Researcher: The target is a DUF3489 domain-containing protein from Alphaproteobacteria, possibly just one domain of it.

Target sequence: MSQMQKTETKMEPIRSEKIAAPRAGSKQAKLVAMLSRKNGITISKASEALGWQNHTTSATMTGLRKRGYEIERVDRDNKENIYVIRGETNASN

Starting nanobody, numbered sequentially: QVQLVESGGGLVQAGGSLRLSCAASERSLFLYVFGWFRQAPGKEREFVAAISLILGKTDYADSVKGRFTISRDNNKNTISLQMNSLKPEDTAVYYCAAVRFSDDVLRAENYDHWGQGTQVTVSS

This is the structural model for those sequences.
Amino acid sequence: MSQMQKTETKMEPIRSEKIAAPRAGSKQAKLVAMLSRKNGITISKASEALGWQNHTTSATMTGLRKRGYEIERVDRDNKENIYVIRGETNASN
Amino acid sequence: QVQLVESGGGLVQAGGSLRLSCAASERSLFLYVFGWFRQAPGKEREFVAAISLILGKTDYADSVKGRFTISRDNNKNTISLQMNSLKPEDTAVYYCAAVRFSDDVLRAENYDHWGQGTQVTVSS
């Protein structure tokens, strides 16, 4: 008898949600959580927290944008840019 | 700006049950930690329960563990608090609160958005 019995509950988006949630507890979910902070996060700090190189974090953010996450870049004078998800930037109308 | 509206409060006899709901204007609830807090007359607002959908985590005050369950209603933009085995000590105004990610979900000061509250009265 095989022990390949995985009860995989597919994460289907709830119809009232604008974007699909990443898998709970995954590194993508942790990135989304850090981007959701009031003041967002820099790529360097996110990478450090996740154990990623900066280019991995940046590429992951690109993938998140393609999935509908509204990740805004906040430019700062002589400081690393901050990235933040604005949960209230839903499409008008 | 997230707006929160609680409902489901009322008068119930000790040992009874109530289900509170918190309707949120935000479409992407998983971006937030939601908490329930309560305040009895003459007391400070105290933590009851919290849920972080993105982290897959719930937290409860010791006084309500095993009796209360926080959850997100499927197919709805609401967070619910199922309250069972109610005691007179549970009498309070219950508030729904929300914050974008927080490291300490038990502290009311960390929550940015609050509902107006719903009264729960448990009679003996």

Modeller: Nothing here is measured; all structures and effects on binding are model predictions.

Researcher: The first variant combines the binder mutations R27N in CDR1 with L53N and G56Q in CDR2. The starting design has no reliable placement, so their original contacts are unknown. Assess whether they damage predicted binding.

Modeller: They do; it suffers. The variant cannot be placed reliably either, so contacts offer no explanation. The starting design remains the baseline.

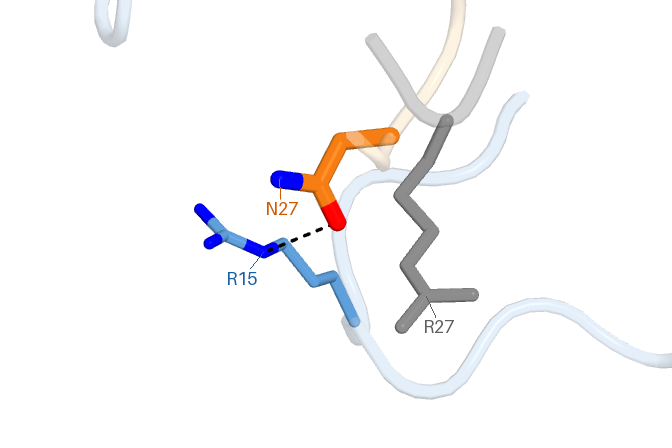
R27N near target R15, with the old binder overlaid on the new pose; old side chains are gray, new ones orange and target residues blue. Only one of the repeated predictions is pictured each time, with dashes for its possible hydrogen bonds; the description keeps to bonds found in a majority of the models.

Researcher: What is the expected affinity change for R100V, in CDR3, where the contacts are also unknown?

Modeller: A decrease. A long, charged hydrogen-bond donor is lost, but with the pose still uncertain, I cannot name a partner.

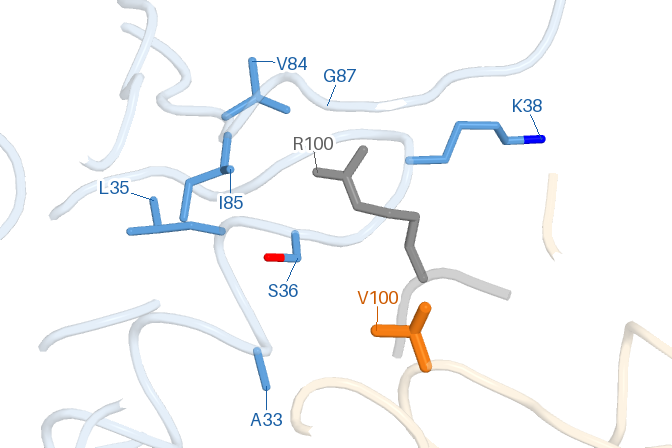
R100V with target S36, K38 and I85.

Researcher: Is predicted binding diminished by R27H, at that unplaced CDR1 arginine?

Modeller: No, it is about the same. The pose remains unresolved, and the baseline stays.

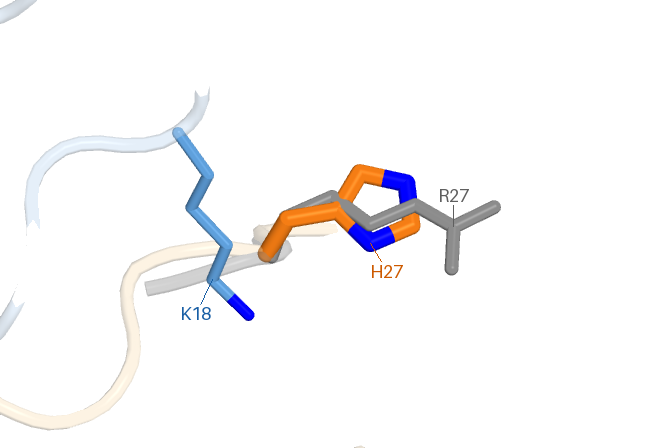
R27H near target K18, with the old binder overlaid on the new pose.

Researcher: Assess whether F101P, at a CDR3 position with no established partner, damages predicted binding.

Modeller: It doesn't; it improves greatly. A credible pose emerges, with P101 against S36 in a target helix. Proline restricts the backbone and may hold CDR3 in a shape that fits there. This becomes the baseline.

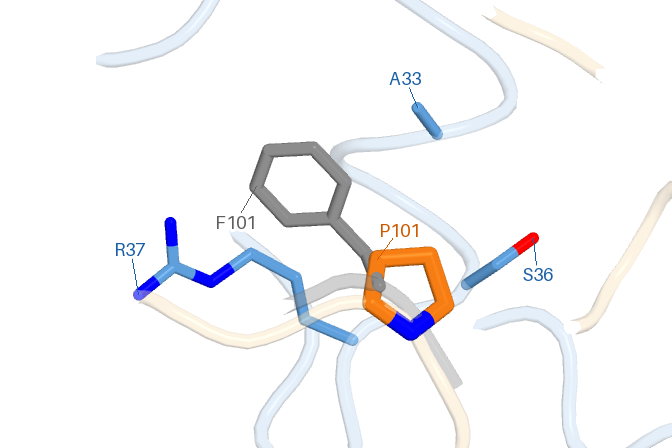
F101P with target A33, S36 and R37.

Researcher: CDR1's F30 rests against target E17, I19, A21 and Y69. What is the expected affinity change for F30N?

Modeller: None to speak of, so the baseline stays. N30 only grazes target E88, and the pose shifts. Binder I54 leaves target P22 and binder R72 loses its salt bridge to E17, but binder L31 gains target G87 and E88, perhaps compensating.

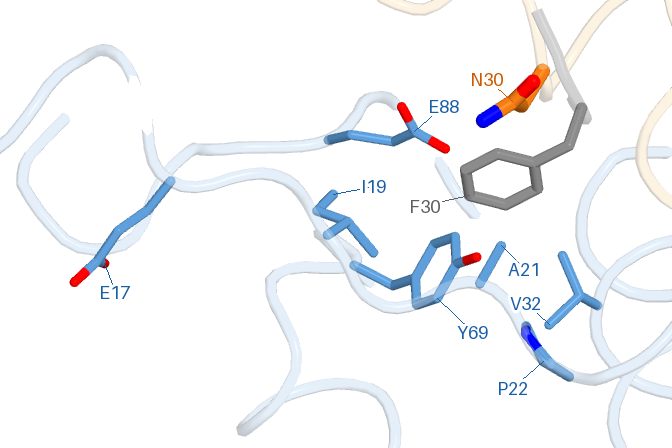
F30N with target E17, I19, A21, Y69 and E88.

Researcher: D103 in CDR3 forms a salt bridge with target R37. Is predicted binding diminished in the D103Y variant?

Modeller: Yes, diminished. Y103 finds no lasting contact. Although binder L31 gains target G87, that apparently cannot replace the charge pairing.

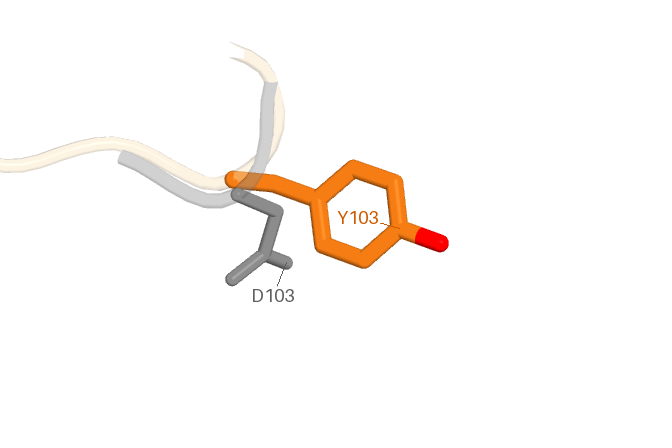
D103Y, with the old binder overlaid on the new pose and no target residue close enough to draw.

Researcher: Binder R27 now hydrogen-bonds to target N90. Assess whether R27E damages predicted binding.

Modeller: It does; it suffers. E27 only brushes target R15, S16 and E88, while binder F30 and R72 both lose target E17. Losing the hydrogen bond and bringing a negative charge near E88 may both contribute.

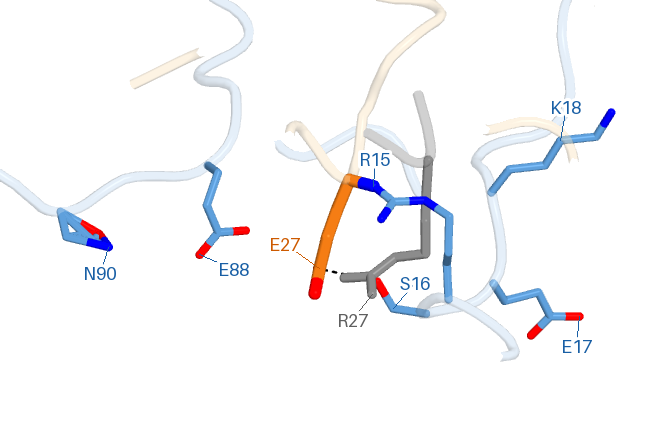
R27E with target R15, S16, E88 and N90.

Researcher: What is the expected affinity change for F30Y, at the ring touching target E17, I19, A21 and Y69?

Modeller: An increase, making this the baseline. Y30 keeps only A21, and the pose shifts. Binder R72 loses its bridge to E17, but binder E26 meets target K18 and binder R27 forms a salt bridge with target E70. The gain may come from this repositioning more than from the added hydroxyl directly.

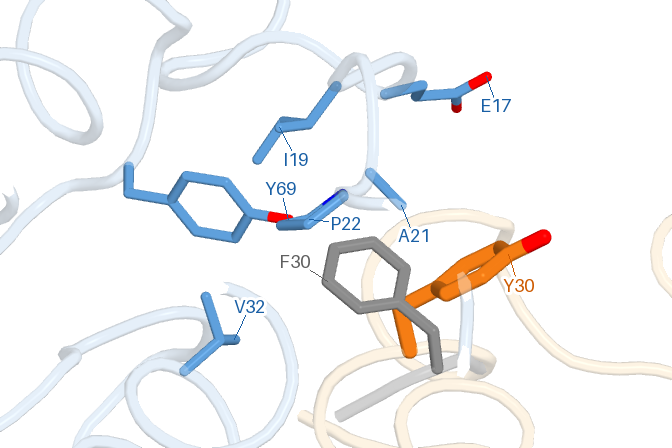
F30Y with target E17, I19, A21 and Y69.

Researcher: E26, in CDR1, lies against target K18. Is predicted binding diminished in the E26R variant?

Modeller: Yes, diminished. R26 has no persistent partner, and binder R27's bridge to E70 breaks. A positive charge probably sits poorly beside that lysine.

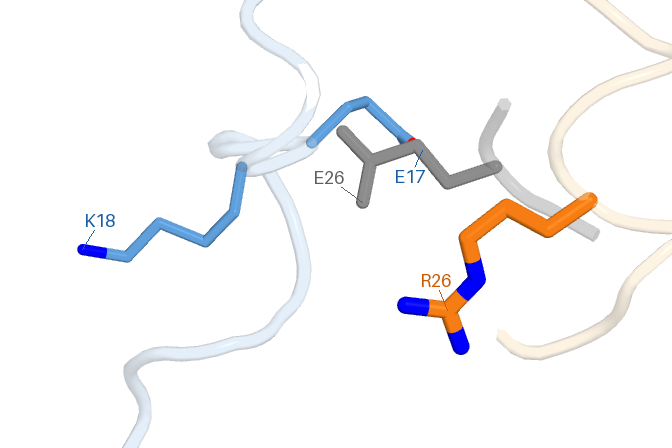
E26R with target E17 and K18.

Researcher: CDR2's G56 just grazes target A24. Assess whether G56N damages predicted binding.

Modeller: It does; it suffers, even though N56 makes fuller contact with A24. The contacts don't explain it; glycine's flexibility may matter in this particular pose.

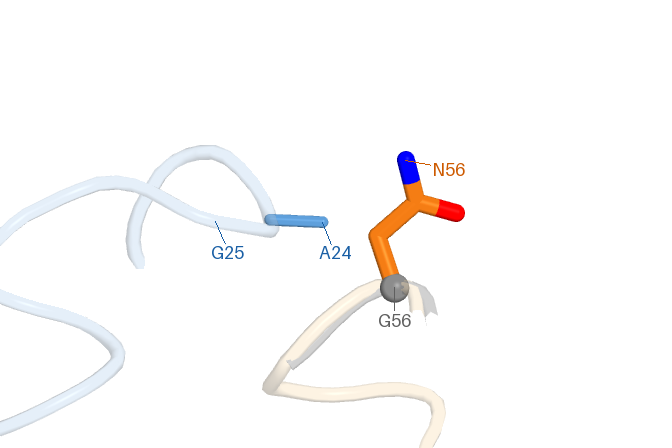
G56N with target A24 and G25.

Researcher: Next come L31N and Y32F in CDR1, with D112E in CDR3. L31 touches target I85 and G87, Y32 has no regular partner, and D112 forms a salt bridge with target K38. What is the expected affinity change?

Modeller: A decrease. N31 hydrogen-bonds to target T89 and the backbones of G87 and T89, F32 stays unengaged, and E112 hardly reaches K38. Binder S28 and Y30 gain contacts, but E26 and R27 lose theirs, and R100 no longer rests against target S36. The new contacts may not repay the lost hydrophobic packing and charge pairs, though no single mutation can be blamed.

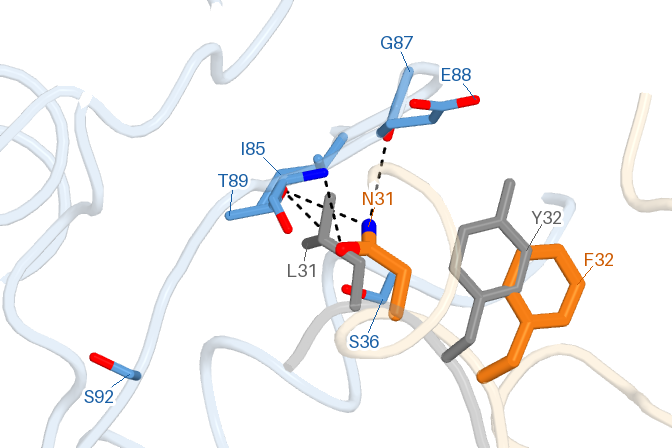
L31N and Y32F with target I85, G87 and T89.

Researcher: Binder Y30 touches target A21, and L31 touches I85 and G87. Binder R100 hydrogen-bonds to the backbones of target S36 and I85 and lies along S36, R37 and K38. Is predicted binding diminished by Y30V, L31I and R100S together?

Modeller: Yes, greatly, and no reliable pose remains. Serine is probably too short to span arginine's backbone partners, but the CDR1 mutations could also contribute.

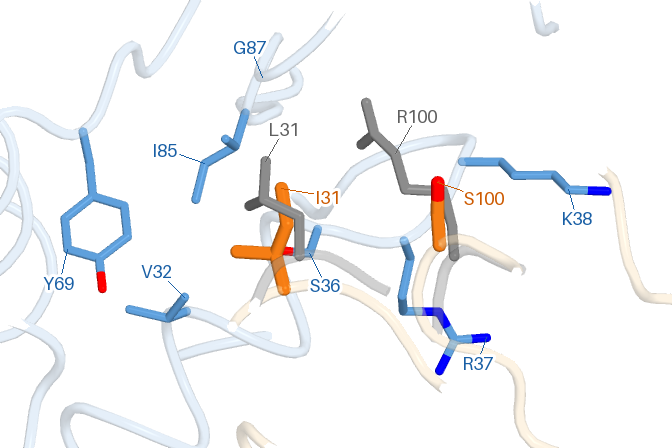
R100S and L31I overlaid on the earlier design's pose, with target S36, K38, I85 and G87.

Researcher: Binder I54 sits against target A29, V32 and A33, with a backbone hydrogen bond to G25. Binder Y30 touches A21, and G56 skims A24. Assess whether Y30P, I54T and G56V together damage predicted binding.

Modeller: They do, severely, leaving the placement uncertain. Threonine may be too small and polar for that hydrophobic helix face, while proline and valine could distort the loops. Their effects cannot be separated.

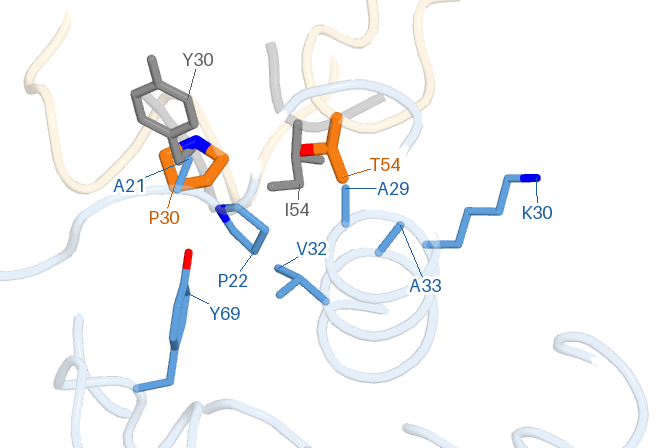
I54T and Y30P with target A21, A29, V32 and A33.

Researcher: What is the expected affinity change for V33T in CDR1 with P101N and S102T in CDR3? Only P101 has steady contacts, with target A33, S36 and R37.

Modeller: A large decrease, with no dependable pose. Losing proline's constraint is a plausible cause, though it isn't isolated here.

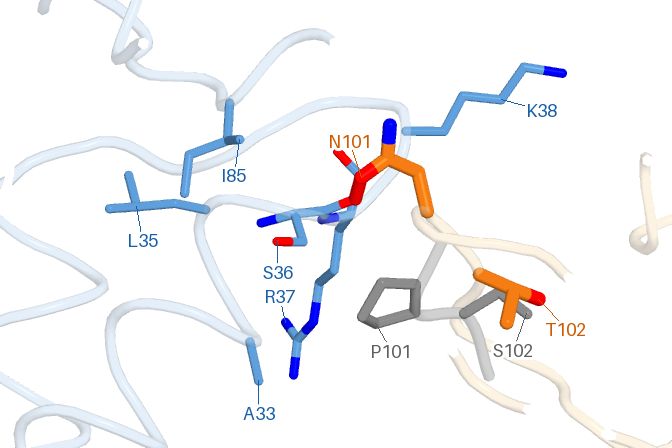
P101N and S102T with target A33, S36 and R37.

Researcher: Binder R27 pairs with target E70, S28 brushes E88, and CDR3's V99 brushes K38. Is predicted binding diminished by R27Q, S28G and V99I together?

Modeller: Yes, sharply. The nanobody adopts a different pose, with Q27 skimming E88 and neither G28 nor I99 holding a contact. The lost salt bridge and altered loops may share responsibility.

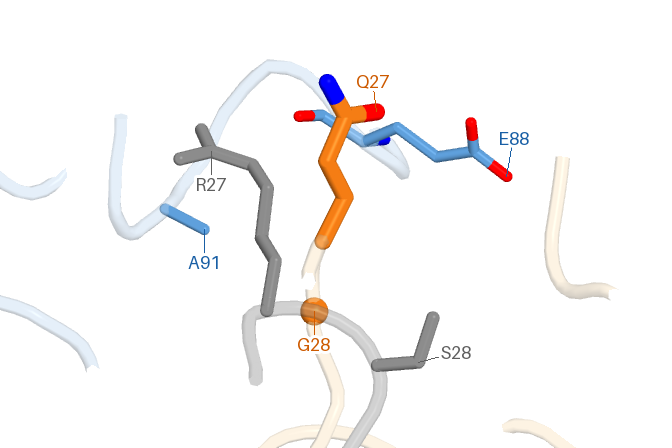
R27Q and S28G near target E88 and A91, with the old binder overlaid on the new pose.

Researcher: Binder R27 bridges to target E70, P101 touches A33, S36 and R37, and CDR3's H113 has no steady partner. Assess whether R27A, P101F and H113Y together damage predicted binding.

Modeller: They do, heavily. With phenylalanine back at 101, the pose is unresolved again. That fits proline's importance, although the other mutations may contribute.

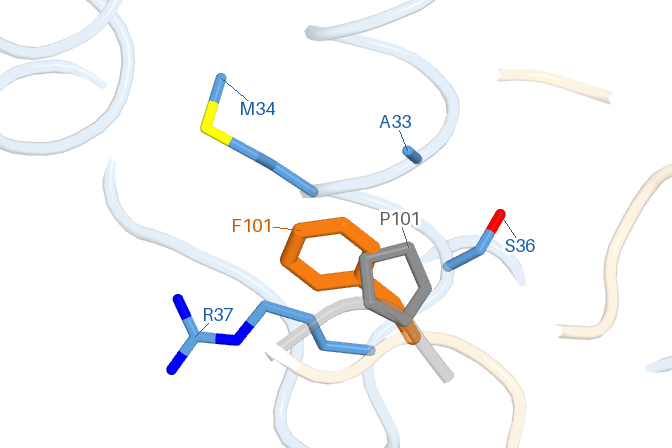
P101F with target A33, S36 and R37.

Researcher: S52 in CDR2 makes no lasting target contact. What is the expected affinity change for S52V?

Modeller: A large decrease. V52 makes none either, but the pose shifts. Binder Y30 gains target Y69 and L55 gains A29, while E26 loses K18 and R27 loses E70. The effect seems indirect, perhaps through a CDR2 shape that suits this baseline poorly.

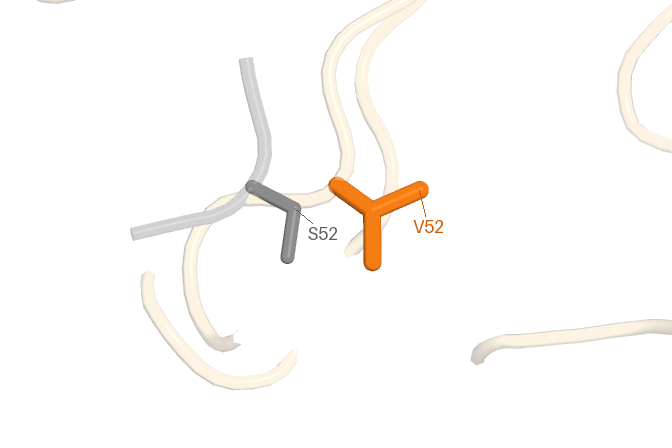
S52V, with no target residue close enough to draw.

Researcher: Binder Y30 touches target A21, S52 has no regular partner, and G56 grazes A24. Is predicted binding diminished by Y30G, S52V and G56N together?

Modeller: No; it is enhanced, and this becomes the baseline. G30 and N56 only skim target E88 and A24 respectively, and V52 stays unengaged. The pose shifts, and binder E26 and R27 lose their partners. However, binder S28 now rests against E88 and hydrogen-bonds to its backbone, and L31 gains target Y69.

S52V and G56N each hurt predicted binding alone, so context matters. Removing the ring at 30 may let CDR1 settle against the target's strands, but Y30G is never tried alone.

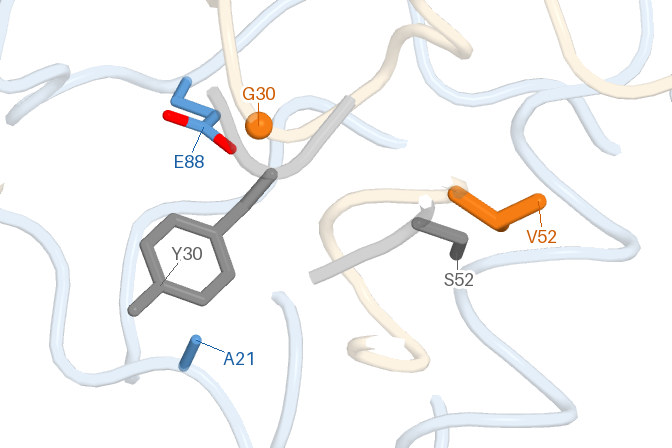
Y30G and S52V with target A21 and E88.

Researcher: Which design is best overall?

Modeller: That last variant, carrying F30G, S52V, G56N and F101P relative to the start. Its predicted binding is far better, with moderate confidence in the interface.

Final sequence: QVQLVESGGGLVQAGGSLRLSCAASERSLGLYVFGWFRQAPGKEREFVAAIVLILNKTDYADSVKGRFTISRDNNKNTISLQMNSLKPEDTAVYYCAAVRPSDDVLRAENYDHWGQGTQVTVSS

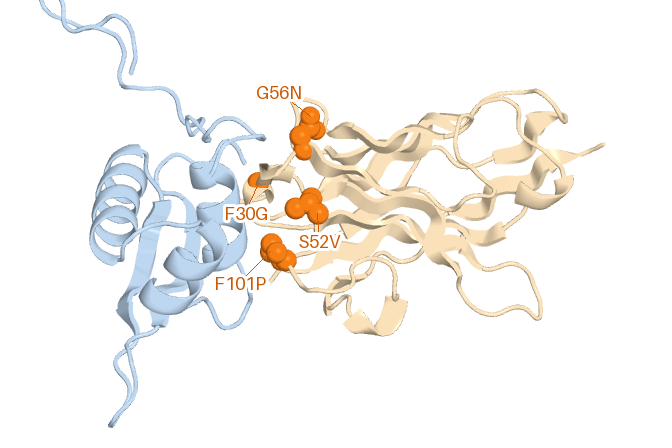
The whole final complex, with the target pale blue, the binder pale orange and side chains that differ from the start as orange spheres.

Researcher: What does this target want from a binder?

Modeller: In CDR3, the predictions favor proline at 101 against target S36 and R37, and arginine at 100 hydrogen-bonding to the backbones of S36, I85 and R86. They favor aspartates at 103 and 112, paired with target R37 and K38, though 112 is never changed alone.

The other loops supply hydrophobic contacts. Binder L31 covers target Y69, I85, G87 and E88, with S28 bonding to the E88 backbone. I54 and L55 cover the target helix from A29 to A33, and I54 also reaches P22. Support for these side chains comes from the modelled pose and from combined mutations.

The predictions argue against replacing P101, shortening R100, removing D103's charge, or making L31 and I54 polar. Charge reversals at binder 26 and 27 also fare poorly, although the best design does without their earlier contacts. Positions 30, 52 and 56 are best judged together, since V52 and N56 are favored only in combination with G30.